# A minibinder for cytokinin riboside 5'-monophosphate phosphoribohydrolase

The target was cytokinin riboside 5'-monophosphate phosphoribohydrolase from Polarella glacialis.

Target sequence: MGVLSCCVYLGSSLGTSPEFAEAADAFGSLLAKHKVRVIYGGASSGCMGRLADAALGAGGDVVGVFPGGSLPAEILHQGLTESISVASMHERKEKMYELSGMFVAMPGGIGTWEEIFEIITWKKLGRHNKPVVIMNLNGYYDPILEQCRRSEEDNFMPPRDELFRVVTAVDQMEAILKG

Starting binder: SEELEELEKEFEEEFSEKQKEKIMKILSRLMASALKYLEYFGLSEEEQEENTIKVIKRVYSKVRNQ

Predicted complex (target, then binder):
């Protein structure tokens, strides 16, 4: 039985390389192809918007989870299958976790790193056993992965493979989605 | 097809001008992405139409419920 929902952490900007946005397009389309519901932060801009547009345009389901309060309309994606408003950033992360059968980090900034490492930490602590994947496009995550390797050597972290997988291209996700 | 023709009639008859503007804005984003999906995955003409109808209906429902 394959994955039914996938939480994707990624940047709200496009980045400097077209590769990041193209990967967001490809991954959104792939999730829709396999009928995997997309769970994400709900933004309409950057790679976040590209992921959502691609999944929705391919007929897939996309759920955005928004922090409470007023956000400008241009920030919130207006075409989502479902929009869920929560009262805080903590509740946003908790709701995204609850809705999702797996977690993927695509290239993004500090918020993306914080989100994926929280889920990795929860897995380390036994809070869940859901798949976690870092999508290391064009070596974007090499510095973080090197820190992980050193942390493993110094006994600050269990073997990386117990916590997450690394892929280097979107098409490698297809086998993981099928389970 | 008959379904697409019915959707075009629904667009013209059942939405305000403001709603029509919102529908077109959303659809233009999503149809650009759908072209990439169609090219990448090689969908049949029938599958392409079914996808288009599905997307349009969802956007109509979203805007109607706002």

Binding was never measured; all structures and outcomes here were computed predictions.

## Helix 2 and the loop after it

The first mutant carried K22Q in binder helix 2, where the lysine only grazed target Q78. Predicted affinity fell steeply from that of the starting design, which remained the current lead. The mutant could not be placed reliably on the target, a larger effect than so faint a contact could explain.

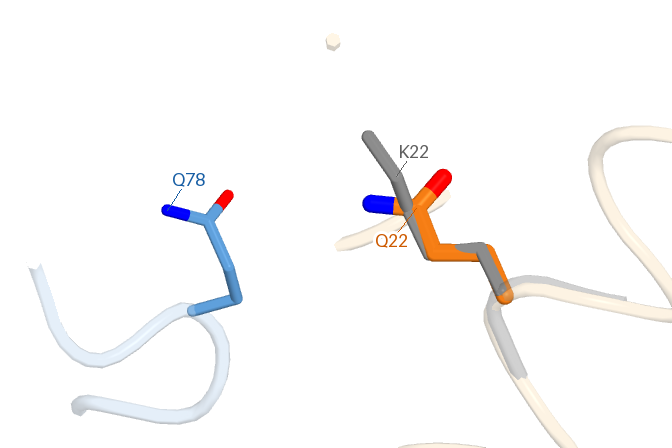
K22Q beside target Q78, overlaid on the earlier pose, with the old side chain gray, the new one orange and the target blue. Throughout, dashed lines are the polar contacts of just the one model drawn; a bond that most other predictions lack is treated as absent in the text.

G42K changed a binder loop glycine that had no steady contact with the target. With the current lead as the baseline, the swap raised predicted affinity, and it was carried forward. The lysine found no lasting partner either, so any benefit may have come from a less flexible loop or the added positive charge.

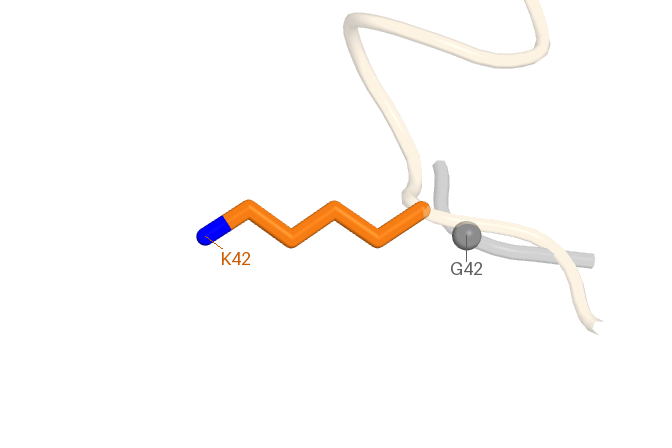
G42K, with no target residue near enough to draw.

F41Y added a hydroxyl to a ring at the end of helix 2 that rested against target S29, L30 and K33. It yielded a binder predicted to match the current lead and was not kept. The tyrosine packed only on target K33, suggesting that the other contacts were dispensable in this setting.

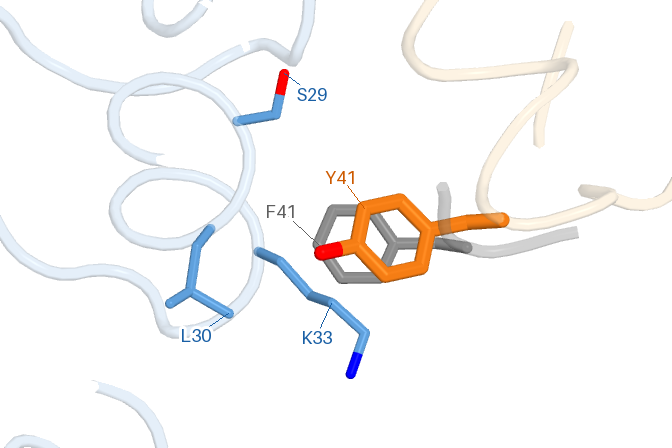
F41Y with target S29, L30 and K33.

K22Q was tried again, now with G42K in place, replacing the same lysine that brushed target Q78. Its modelled engagement of the target was comparable to the current lead's, and K22 stayed. The glutamine held no steady contact. The contrast with the first mutant suggested that the cost of this swap depended on the rest of the binder.

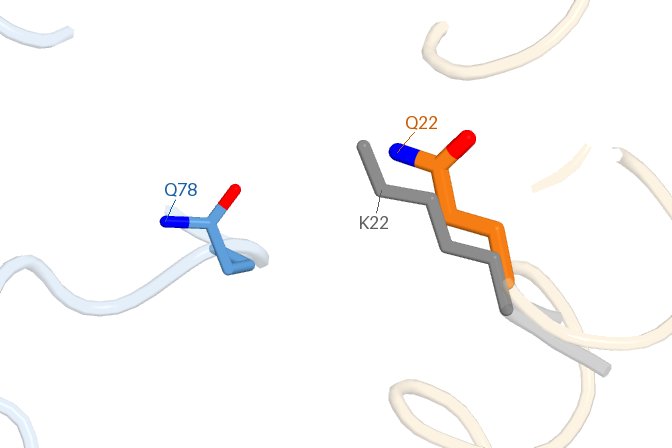
K22Q with target Q78.

The next mutant combined K22R, K36L, Y37W and F41Y along helix 2. Binder K22 skimmed target Q78, and K36 formed a salt bridge with target D25 while lying near the like charge of target R50. Binder Y37 packed against target S29 and A58, and F41 against target S29, L30 and K33. If tested, this mutant would be expected to come out far behind the current lead. No dependable binding pose emerged. Losing the salt bridge or crowding the surface with tryptophan could have contributed, but neither was isolated.

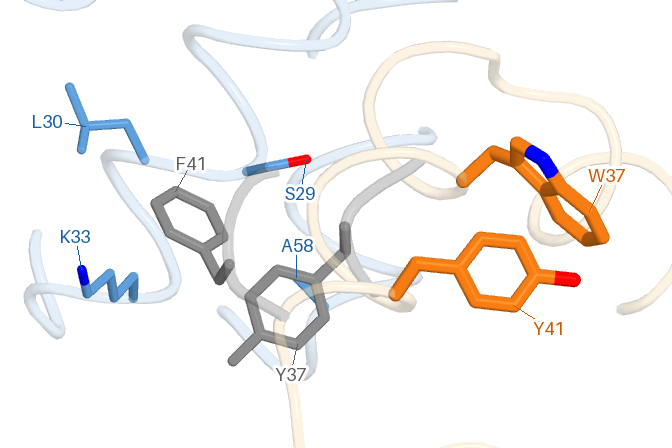
F41Y and Y37W, overlaid on the earlier pose, with target S29, L30, K33 and A58.

## The binding face of helices 2 and 3

N51Y replaced a helix 3 asparagine that hydrogen-bonded to the backbone of target G57 and G59 and leaned on target A58. Predicted affinity showed a large decline from the current lead. The binder no longer had a well-defined position. A target helix gave way to a loop here, and its exposed backbone probably suited a compact amide better than a bulky ring.

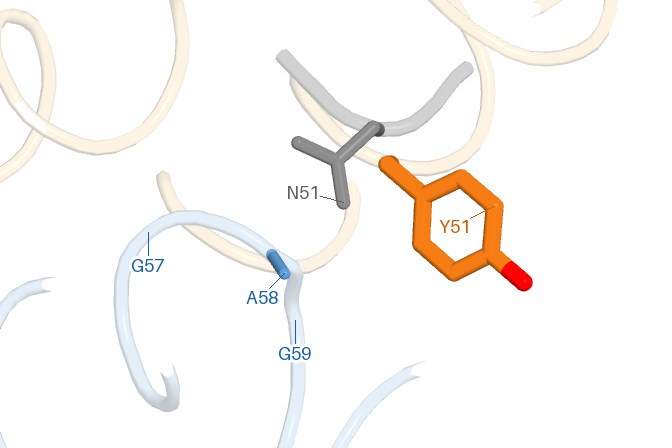
N51Y with target G57, A58 and G59.

R29K changed a helix 2 arginine that packed against target D53, formed a salt bridge with it and hydrogen-bonded to the backbone of target S44. Relative to the current lead, the swap sharply lowered computed affinity. The lysine still lay against target D53, but the salt bridge and hydrogen bond were gone. Positive charge alone seemed insufficient, perhaps because only arginine's broad guanidinium group could span the acid and the nearby loop.

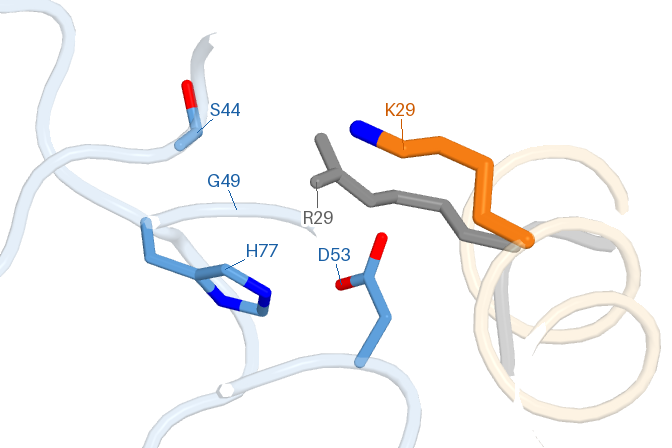
R29K with target S44, G49, D53 and H77.

R29Q, S33N, K36S and Y40G were made together on helix 2. Binder R29 had engaged target S44 and D53, S33 had sat against target D53, K36 had paired with target D25, and Y40 had just reached target A26. The set yielded a much looser predicted binder than the current lead. With no trustworthy pose, new contacts could not be read. Removing the positive partners of both target acids was a plausible cause, though glycine might also have weakened the helix.

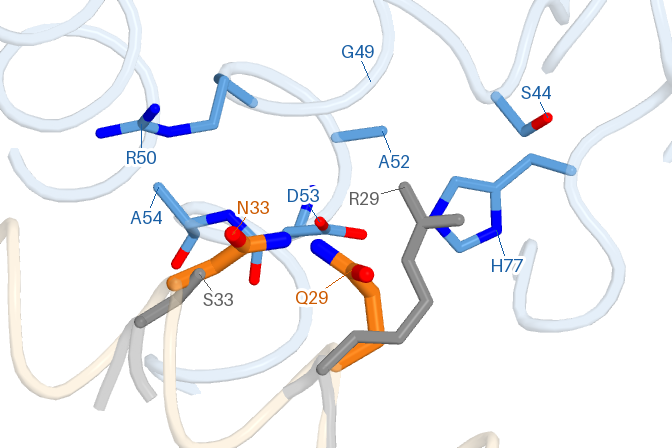
S33N and R29Q, overlaid on the earlier pose, with target residues including S44, R50, D53 and A54.

R29W put an indole in place of the binder arginine that linked target D53 and S44. Modelled target engagement was greatly reduced relative to the current lead. The mutant found no convincing placement. Tryptophan cannot form a salt bridge, and its rigid ring probably fitted this polar spot poorly.

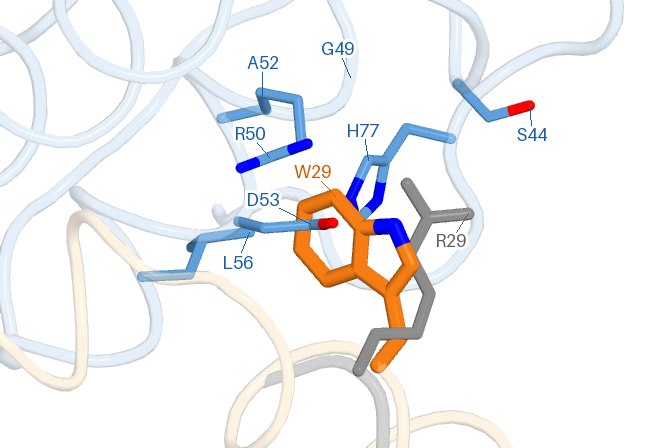
R29W, overlaid on the earlier pose, with target residues including S44, D53, L56 and H77.

Another mutant joined L30V and Y40A on helix 2 with R58L and K62E on helix 3. Binder L30 had packed against target D53 and L56, and Y40 had grazed target A26. Binder R58 had hydrogen-bonded to the backbone of target G59 and G60 and formed a salt bridge with target D61, while K62 had touched target G79 and bonded to the backbone of target L80. In a test, this mutant would be expected to trail the current lead by a wide margin. Its pose was unresolved. Leucine and glutamate side chains cannot replace those hydrogen-bond donors, which may have mattered, as may valine's shorter reach.

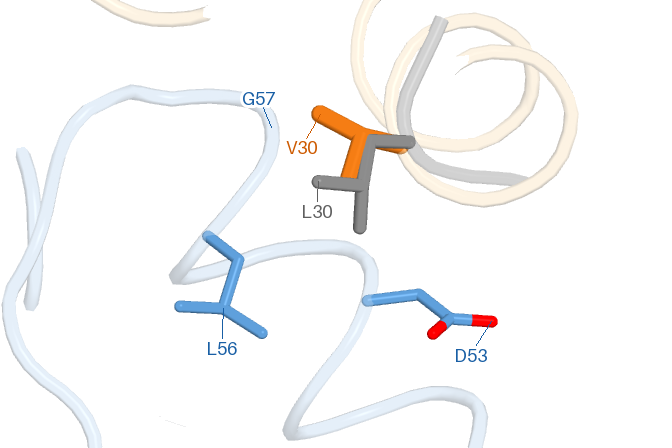
L30V, overlaid on the earlier pose, with target D53, L56 and G57.

S33L, A34Q, Y40F and F41Y all fell on helix 2. The small binder residues S33 and A34 had sat against target D53 and G57, respectively. Binder Y40 had brushed target A26, and F41 had covered target S29, L30 and K33. Predicted affinity dropped far below the current lead's. No reliable complex was obtained. Larger side chains at binder positions 33 and 34 may have held the helix off the target, although neither swap was tried alone.

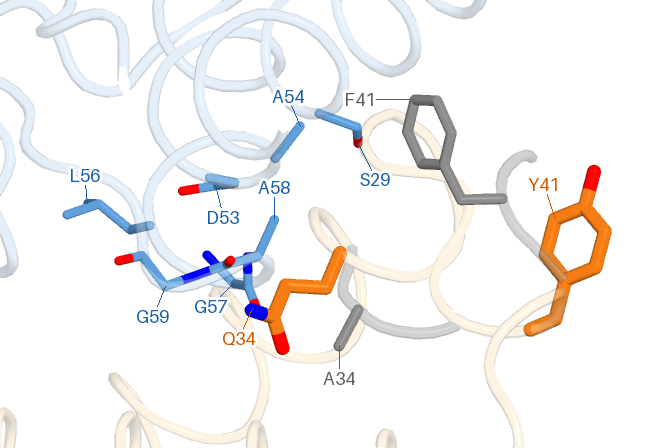
F41Y and A34Q, overlaid on the earlier pose, with target residues including S29, D53, G57 and A58.

K22Q, R29W, S33N and A34G came next. Binder K22 had lightly touched target Q78, R29 had held target S44 and D53, and S33 and A34 had rested on target D53 and G57. Against the current lead, the combination greatly lowered predicted affinity. The binder's placement was again uncertain. R29W had done as much on its own, so little could be learned about the other swaps.

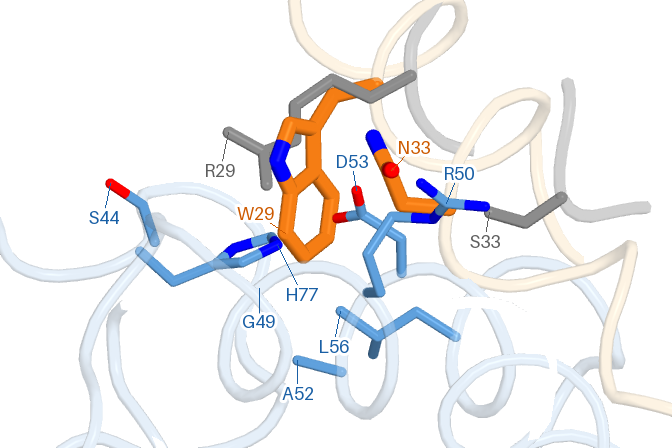
R29W and S33N, overlaid on the earlier pose, with target residues including S44, R50, D53 and H77.

N51L exchanged the helix 3 amide that bonded to the backbone of target G57 and G59 for a nonpolar side chain of similar size. It gave a binder modelled as far looser than the current lead. No clear pose was found. Since leucine and tyrosine both fared badly, the loss of asparagine's hydrogen bonds was a likelier explanation than bulk alone.

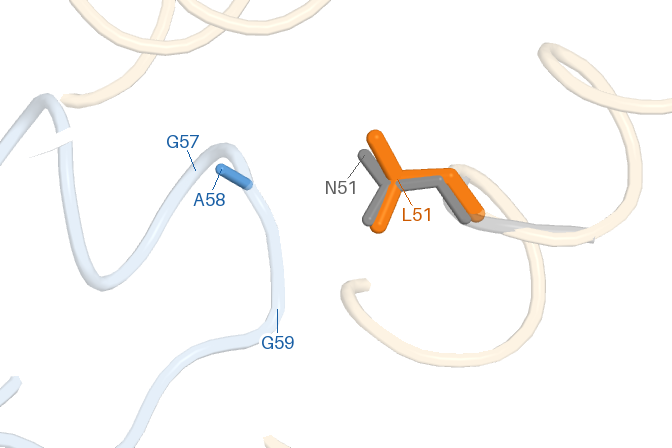
N51L, overlaid on the earlier pose, with target G57, A58 and G59.

R29S shortened the binder side chain that reached target D53 and the backbone of target S44. Computed target engagement was reduced relative to the current lead, though less severely than with lysine or tryptophan. The serine hydrogen-bonded to target D53, which may have partly offset the lost salt bridge and backbone bond. None of the replacements tried here appeared able to do all that arginine did.

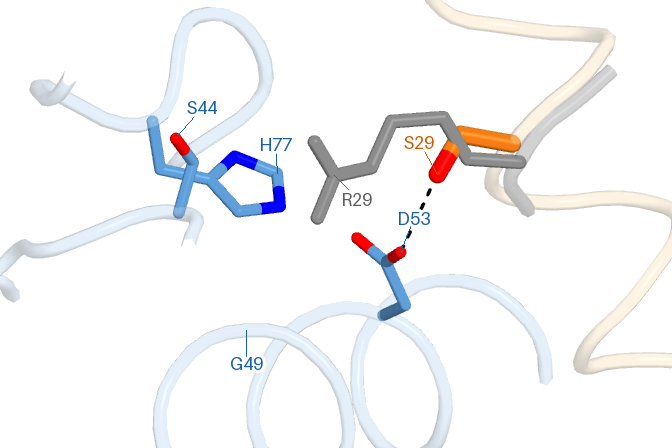
R29S with target S44, G49, D53 and H77.

## The rim of the interface and positions beyond it

K22E, Y37L, Y40K and F41Y were combined on helix 2. Binder K22 and Y40 had made glancing contact with target Q78 and A26, respectively. Binder Y37 had packed against target S29 and A58, and F41 against target S29, L30 and K33. If tested, the mutant would be expected to finish far behind the current lead.

Binder E22 and K40 kept the faint contacts, L37 added target A54 to its packing, and binder S33 gained a hydrogen bond to that alanine's backbone. Binder Y41, however, only skimmed target A26 and S29. Weaker packing at the helix end or the charge changes may have outweighed the added contacts, but the causes could not be separated.

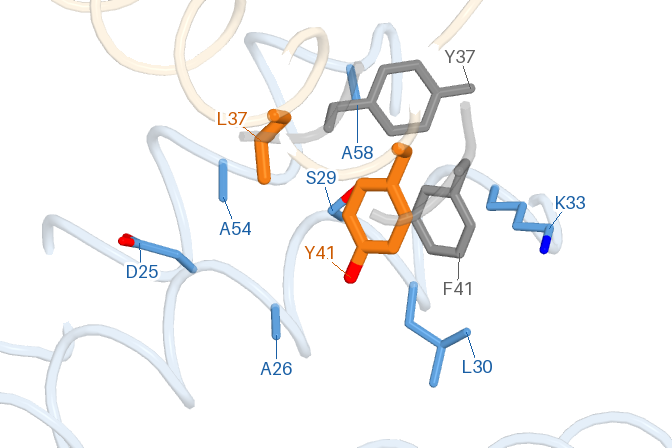
Y37L and F41Y with target residues including A26, S29, K33, A54 and A58.

L4F in helix 1 was made with A32K, Y40A and F41Y in helix 2. Binder L4 and A32 had no steady target contact, Y40 grazed target A26, and F41 lay against target S29, L30 and K33. Predicted affinity improved over the current lead, and all four swaps were carried forward. Binder F4, K32 and A40 made no lasting contact, and Y41 packed only on target K33. The contacts did not explain the gain. F41Y alone had been neutral, so the benefit probably involved the other swaps, perhaps through the binder's own packing or charge.

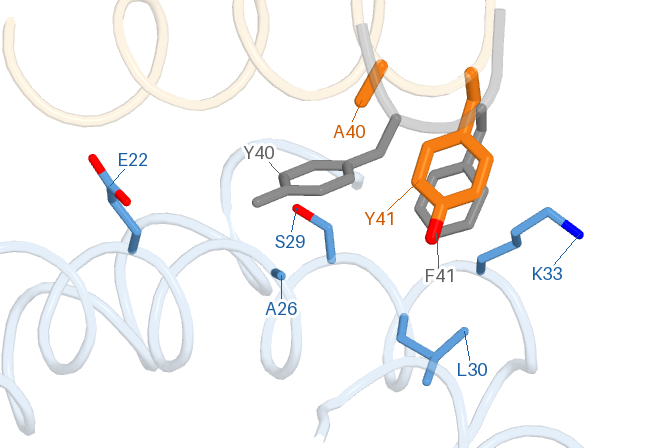
F41Y and Y40A with target E22, A26, S29, L30 and K33.

L35K placed a charge at a helix 2 position that had no persistent contact with the target. It kept predicted affinity at the level of the current lead and was not retained. The lysine did not engage the target either, which probably explained the tolerance.

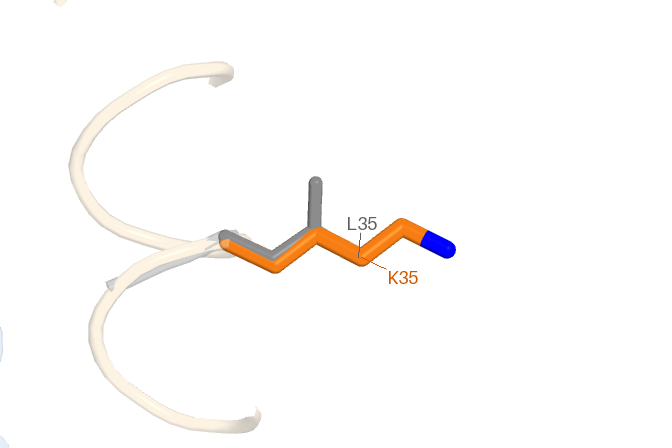
L35K, with no target residue within drawing range.

L38F enlarged another helix 2 leucine that lacked a steady target contact. Applied to the current lead, it yielded a much tighter predicted binder and was kept. The phenylalanine also made no steady contact, so the effect was presumably indirect. The ring may have filled space between the binder's helices and steadied the binding face.

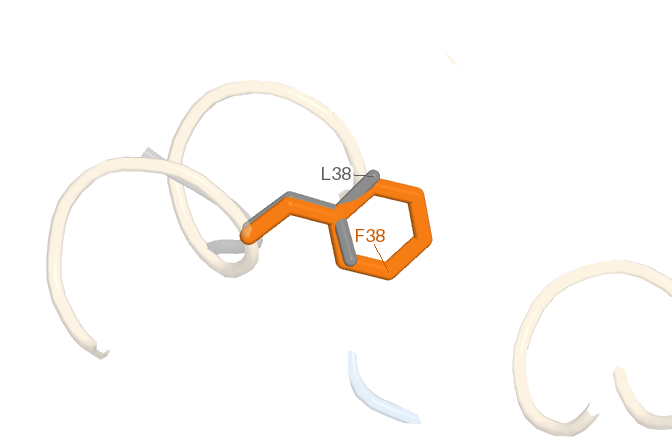
L38F, with no target residue close enough to show.

## The whole interface

The best design overall carried L4F, A32K, L38F, Y40A, F41Y and G42K. It was predicted to bind far better than the starting design, and its interface was modelled with confidence. Among the swapped binder residues, only Y41 steadily touched the target.

Final binder: SEEFEELEKEFEEEFSEKQKEKIMKILSRLMKSALKYFEAYKLSEEEQEENTIKVIKRVYSKVRNQ

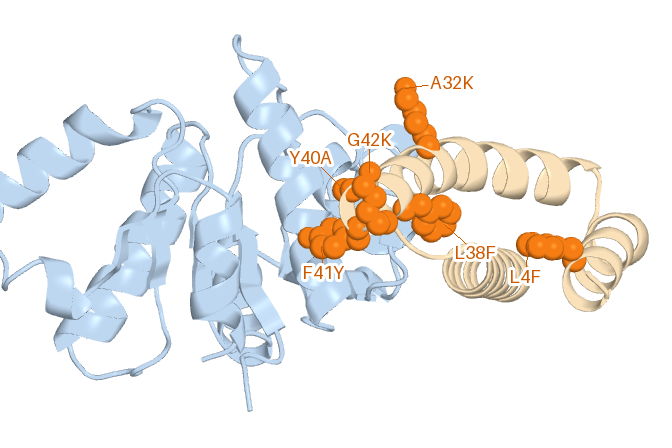
The final complex, with the target pale blue, the binder pale orange and the side chains that differ from the start as orange spheres.

## What the target wanted from a binder

The predictions favored a binder that lay closely against the target helix running through D53 to A58, with polar side chains reaching the neighboring loops. The clearest preferences were arginine at binder position 29, for target D53 and the S44 backbone, and asparagine at binder position 51, for the backbone around target G57. Every replacement tried at either position lowered predicted affinity, even lysine for arginine.

Evidence for the other positions came from modelled contacts and combined swaps, so it was less certain. On the binder, it favored small residues at 33 and 34, hydrophobic packing from I26, L30 and V55, and tyrosine at 37. It also favored long basic side chains: K36 for target D25, R58 for target D61 and the adjacent backbone, and K62 for the backbone of target L80. Binder position 41, also tested singly, accepted phenylalanine or tyrosine.

The predictions argued against combinations that stripped those basic residues or enlarged the small ones. They favored preserving the central contacts and varying the rim and the supporting structure, where lysine at binder position 42 and especially phenylalanine at 38 raised predicted affinity without steadily touching the target.